Engineer: The target is a bacterial GIY-YIG domain-containing protein.

Target sequence: MNSGAYQLYIKVKKDLRIRVGSLGVCFFPAGNYIYTGSAMKNLEQRIARHIEGAKKIHWHIDYLLSSKHAEIVKVRKYSSTERKECYYNQKILKKKGAFVPAKGFGSSDCRKCESHLVGIR

Starting minibinder: QRELARKMEEAIKEIKARAKSVDEALALARREARRLAAAAGLPGMRFVIVPVYDGDDDDDDVNYLFYPPFPPQ

Backbone model:
Amino acid sequence: MNSGAYQLYIKVKKDLRIRVGSLGVCFFPAGNYIYTGSAMKNLEQRIARHIEGAKKIHWHIDYLLSSKHAEIVKVRKYSSTERKECYYNQKILKKKGAFVPAKGFGSSDCRKCESHLVGIR
Amino acid sequence: QRELARKMEEAIKEIKARAKSVDEALALARREARRLAAAAGLPGMRFVIVPVYDGDDDDDDVNYLFYPPFPPQ
Repeated sequence: MNSGAYQLYIKVKKDLRIRVGSLGVCFFPAGNYIYTGSAMKNLEQRIARHIEGAKKIHWHIDYLLSSKHAEIVKVRKYSSTERKECYYNQKILKKKGAFVPAKGFGSSDCRKCESHLVGIR
Repeated sequence: QRELARKMEEAIKEIKARAKSVDEALALARREARRLAAAAGLPGMRFVIVPVYDGDDDDDDVNYLFYPPFPPQ
């Protein structure tokens, strides 16, 4: 099974101001972030793409990961035939110290989530 | 660079079999990456090595993915 949700644990080493597609310029204070995404096929290849670095920008997360000051430090993978991205992201949003650096980041398919990128203080 | 990546993939398989924790595996993998880079004439090259966990159970089998941090221009 090569489908499911994943979470990228990202360290941002310096305060960043980055244009994120149609969201405009977003501010990312230095710190720890968790991005939740999903792939209904080629899940492992999707994760490898994020770690290797995108050759072309396709998703909001690609803008952040193109910075040399943003680094993936670990990944959690949740294999499933069901779309559970929103379920896992809701758990992150409820964490102590959770904040949203950019409203609408990666959340176009999820009406319950303000963002699928969550900073953790 | 492809040959270095293949050697690193084989090394990671052996390290997974030997290491007793994720922290030990990462330390061994980083040391081996430095050795392989030096042998290839790239002694300053660092690999990014990322543990990939399956689910919430940190005791499950962990995969390790790696790449150079910046591709050459």

Analyst: All structures and binding outcomes here are computed predictions, not measurements.

Engineer: The first binder mutant has V to A at position 50 and Y to E at position 67. V50 rests against the target's I51 and K74, and Y67 against its I51 and E52. What happens?

Analyst: Computed binding goes down sharply, and no reliable bound structure emerges. Together, the replacements probably strip too much nonpolar cover from target I51.

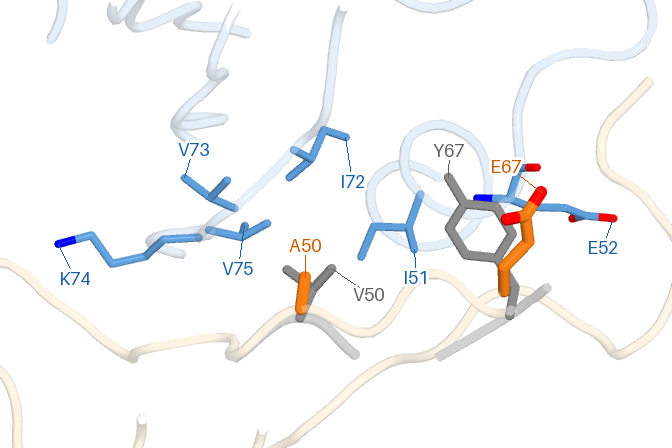
Binder V to A at position 50 and Y to E at position 67, old side chains gray and new orange, with target residues including I51, E52 and K74 in blue. Only one of the repeated predictions is pictured each time, with dashes for its possible hydrogen bonds; the text goes by what most predictions agree on, which may be fewer bonds.

Engineer: What about V to L at position 50, D to H at position 54 and D to E at position 56? D54 grazes target K77 and S79, while D56 touches and hydrogen-bonds to target Y78.

Analyst: Computed binding holds level, so the template stays. L50 meets target I51, I72 and V75, H54 meets target K77, and E56 trades its hydrogen bond for a salt bridge to target K91. Binder L65 leaves target I51, so gains and losses may cancel.

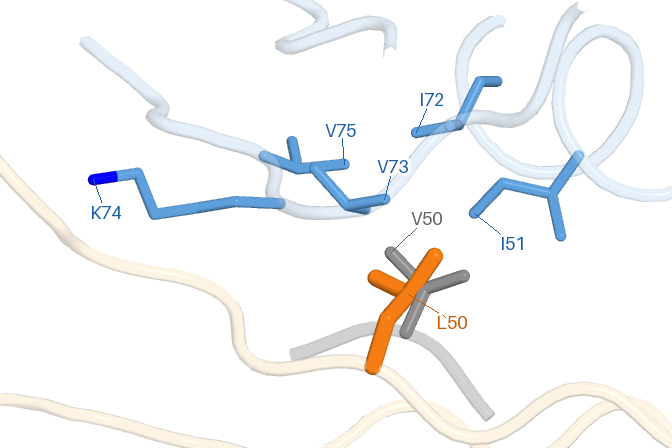
V to L at position 50, with target I51, I72, K74 and V75.

Engineer: Next come Y to V at position 53 and G to Q at position 55. Y53 lies against target K74 and pairs backbones with target V75 and K77. G55's backbone hydrogen-bonds to target R76 and K77.

Analyst: Computed binding goes down. Backbone pairing survives and Q55 reaches target Y78, but V53 loses target K74. The bonds from binder D56 to target Y78 and binder D58 to target R76 also vanish, suggesting a disturbed loop.

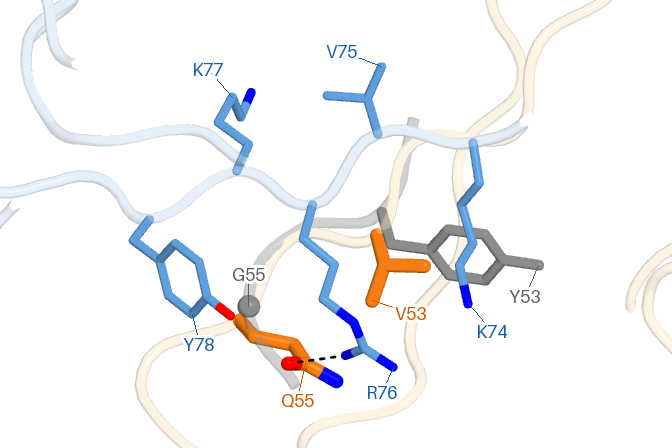
Y to V at position 53 and G to Q at position 55, along target K74 through Y78.

Engineer: And Y to D at position 53 alone, replacing the ring that lies on target K74?

Analyst: That sends computed binding far down, with no dependable complex to inspect. Aspartate is short and a poor strand former, so it may weaken both packing and backbone pairing.

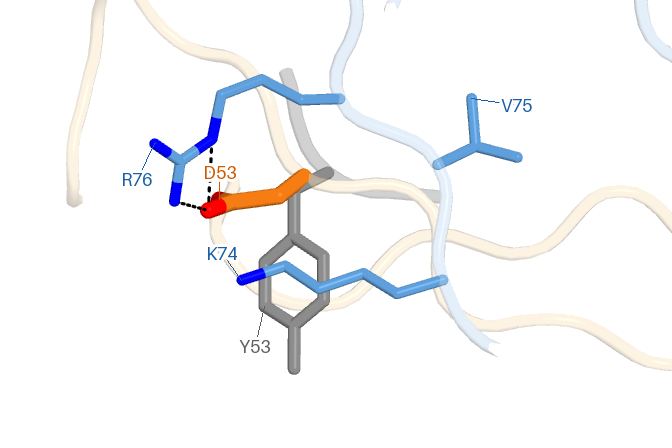
Y to D at position 53, with target K74, V75 and R76.

Engineer: How about G to D at position 55, where the backbone bonds to target R76 and K77?

Analyst: Computed binding goes down. D55 keeps the target K77 bond and touches target Y78, but the loop loses its bonds to target R76 and Y78. Glycine may allow a backbone shape that suits the end of this strand.

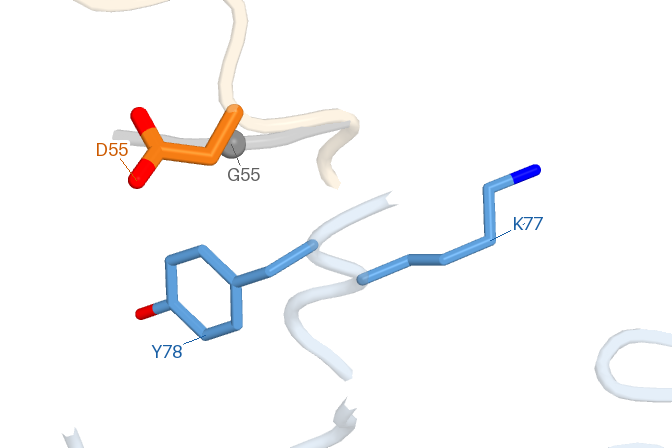
G to D at position 55, beside target K77 and Y78.

Engineer: Binder D54 only brushes target K77 and S79. What does D to P at position 54 do?

Analyst: It leaves computed binding about the same. P54 still brushes target K77, and the neighboring backbone bonds persist, which may explain why proline is tolerated.

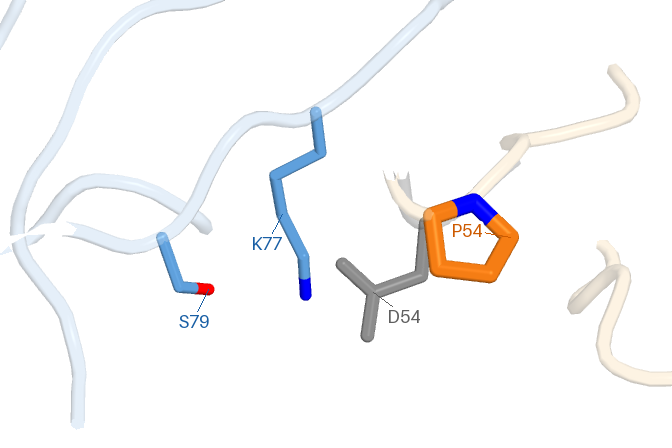
D to P at position 54, near target K77 and S79.

Engineer: Now take Y to Q at position 53, D to E at position 56 and L to H at position 65. The old residues contact target K74, Y78 and I51, respectively.

Analyst: Here computed binding goes down. Q53 shifts to target R76, and H65 merely grazes target E44. E56 bonds to target Y88 and K91, apparently too little to offset the lost packing on target K74 and I51.

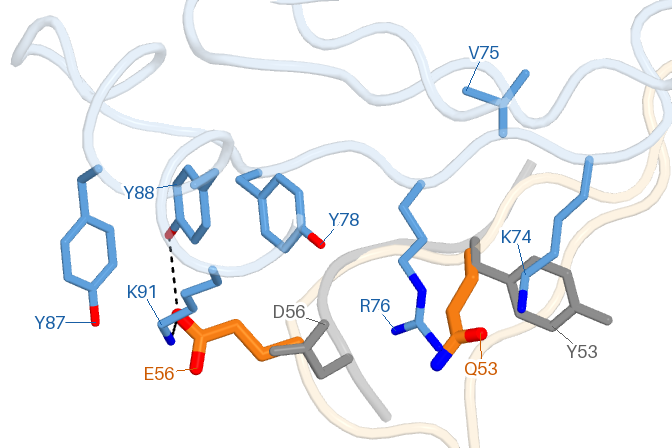
Y to Q at position 53 and D to E at position 56, with target K74, R76, Y78, Y88 and K91.

Engineer: Another mutant pairs Y to F at position 53 with G to E at position 55, sites that face target K74 through K77. How does it fare?

Analyst: Its computed binding goes down. The old contacts survive and E55 adds one with target Y78, so contacts don't explain the drop.

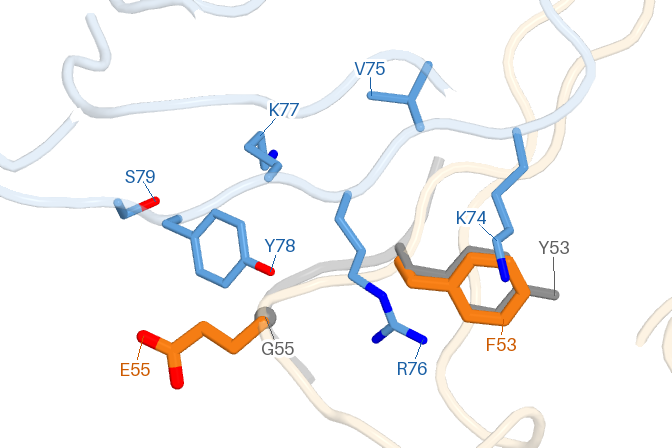
Y to F at position 53 and G to E at position 55, along target K74 through S79.

Engineer: What about P to R at position 69? That proline, in the binder's second strand, has no lasting target contact.

Analyst: Computed binding goes up, and this mutant becomes the template. R69 only skims target I51, so the benefit may be indirect, perhaps from relieving the strand of proline's constraints.

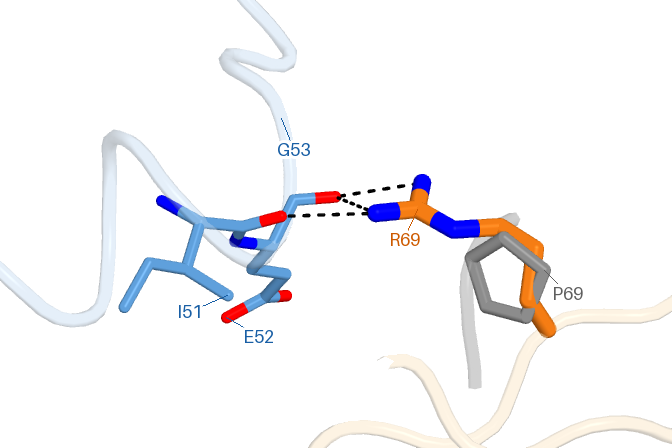
P to R at position 69, with the old binder overlaid on the new pose near target I51, E52 and G53.

Engineer: Next are A to M at position 29, D to E at position 54 and Y to H at position 67. A29, in the second helix, has no stable target contact, D54 grazes target K77, and Y67 now rests on target E52.

Analyst: Up goes computed binding, and the template takes all three. E54 forms a salt bridge with target K77 and hydrogen-bonds to target S79. H67 stays on target E52, and M29 gains no contact. Glutamate's longer reach is a plausible reason, though no replacement is isolated.

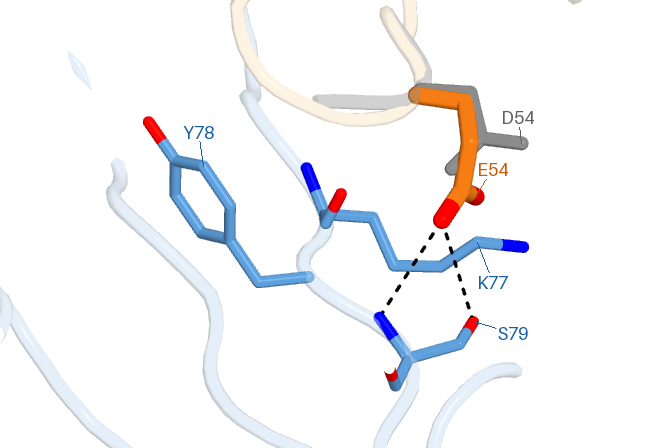
D to E at position 54, with target K77, Y78 and S79.

Engineer: And E to R at position 10, in the first helix, with D to G at position 60, in the loop? Neither old residue consistently touches the target.

Analyst: Computed binding goes up, so both join the template. Neither new residue engages the target, and binder E54 loses its bond to the backbone of target S79, so the contacts leave this gain unexplained.

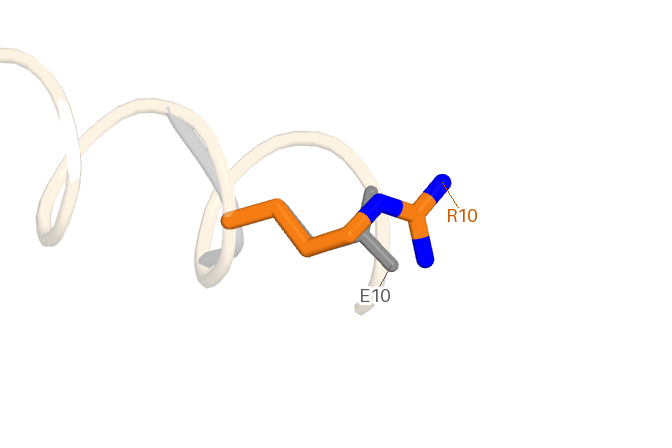
E to R at position 10, with no target residue near enough to draw.

Engineer: Binder H67 leans on target E52. What follows from H to N at position 67?

Analyst: Computed binding goes down, although N67 touches both I51 and E52 on the target. A ring may fit this helix surface better than a small amide.

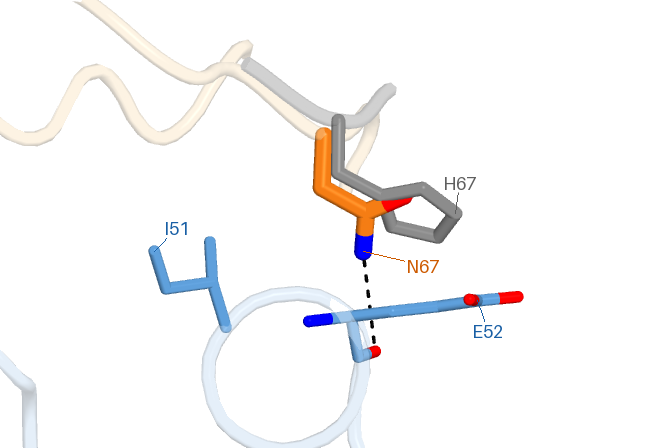
H to N at position 67, beside target I51 and E52.

Engineer: How about R to Y at position 69? In this template, R69 has no persistent target contact.

Analyst: Computed binding is essentially unchanged, and R69 stays. Y69 finds no steady partner either, which fits the idea that removing proline is what matters.

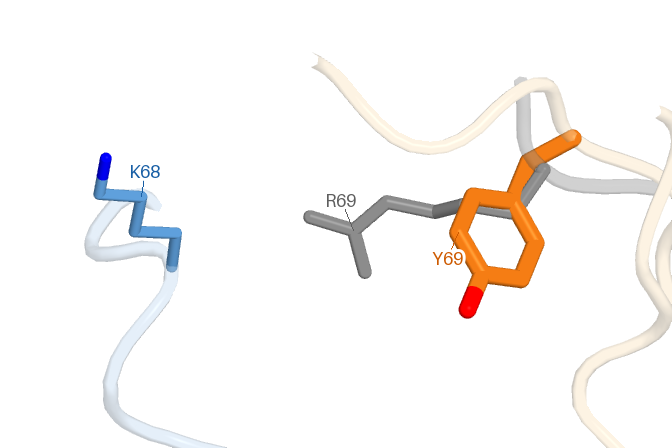
R to Y at position 69, with target K68.

Engineer: Consider P to V at position 51, Y to F at position 53 and G to K at position 55. P51 and Y53 both touch target K74 and bond to the target's backbone, while G55 bonds to target R76 and K77.

Analyst: Computed binding goes down steeply. The binder shifts, V51 loses target K74, and K55 loses both backbone bonds. F53 keeps its contacts, so the other replacements look more suspect, though their effects can't be separated.

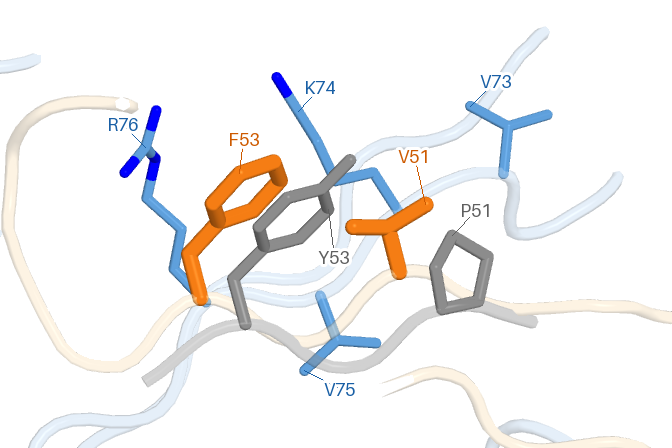
P to V at position 51 and Y to F at position 53, along target V73 through R76.

Engineer: What of V to M at position 52, D to W at position 58 and L to K at position 65? V52 touches target V75, D58 forms a salt bridge with target R76, and L65 covers target I51.

Analyst: Together they bring computed binding down. M52 additionally reaches target I47, but W58 has no stable partner and K65 moves to target E52. Binder D56 also leaves target Y78. Lost loop contacts and reduced cover on target I51 may both contribute.

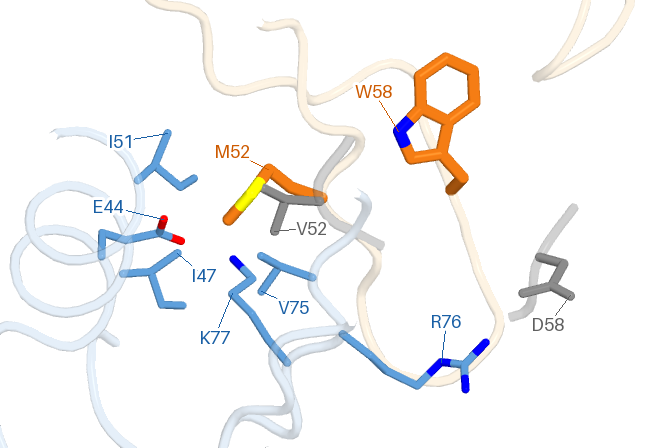
V to M at position 52 and D to W at position 58, with target I47, V75 and R76.

Engineer: Suppose we combine D to L at position 56, D to W at position 58 and L to Y at position 65. Their current target partners are Y78, R76 and I51, respectively.

Analyst: Computed binding goes down. Y65 spreads over target A48, I51 and E52, but L56 loses the hydrogen bond to target Y78 and W58 cannot form the salt bridge. The loop seems better served by acidic side chains.

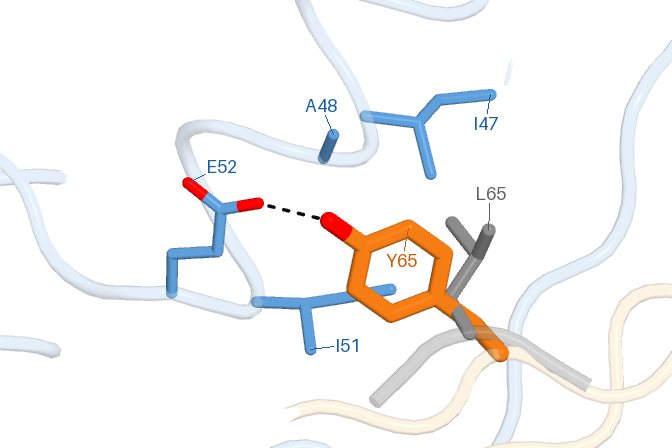
L to Y at position 65, with target I47, A48, I51 and E52.

Engineer: And Y to D at position 53 with L to K at position 65, replacing side chains that rest on target K74 and I51?

Analyst: Computed binding goes down by a large margin. D53 forms salt bridges with target K74 and R76, and K65 with target E44, while the loop loses hydrogen bonds to target R76 and Y78. Charge pairs, which compete with water, probably cannot replace the lost packing.

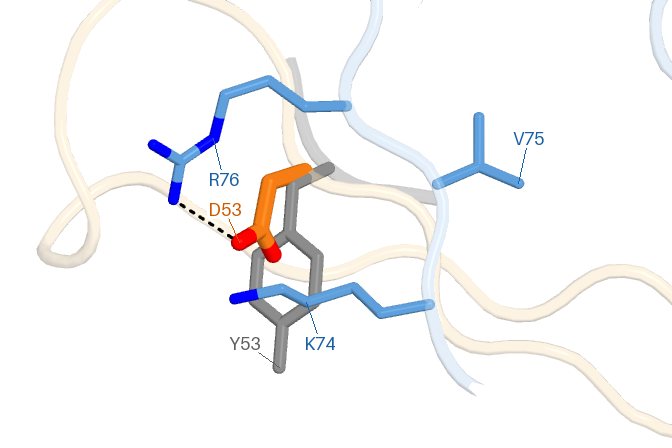
Y to D at position 53, facing target K74, V75 and R76.

Engineer: Which design is best overall?

Analyst: It is the template carrying R10, M29, E54, G60, H67 and R69. Its computed binding is far above the starting design's, and its interface is confidently predicted.

Final sequence: QRELARKMERAIKEIKARAKSVDEALALMRREARRLAAAAGLPGMRFVIVPVYEGDDDDGDVNYLFHPRFPPQ

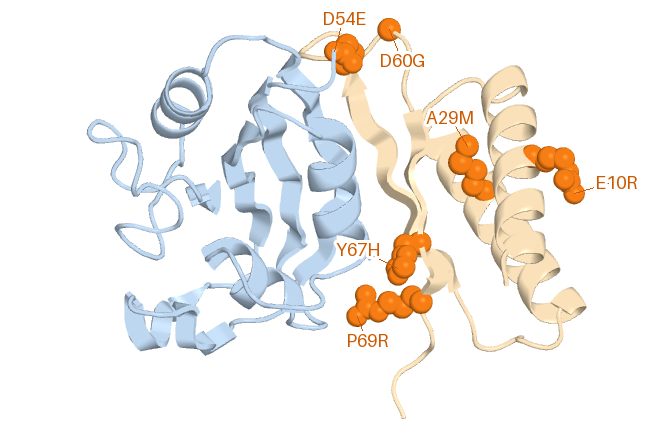
The whole final complex, target pale blue and binder pale orange, with side chains that differ from the start as orange spheres.

Engineer: What does this target want from a binder?

Analyst: The predictions favor backbone pairing from binder positions 51, 53 and 55 to target V75 and K77. Around it, they favor nonpolar or aromatic side chains: V50 and L65 on target I51, P51 and Y53 on target K74, V52 on target V75, and a ring at position 67 on target E52. The best design also has acids at positions 54, 56 and 58, facing target K77, Y78 and R76.

They favor keeping glycine at binder position 55, and avoiding aspartate at 53 and proline at 69. Mutants that put polar residues at 65 or tryptophan at 58 also lose computed binding, though always alongside other replacements.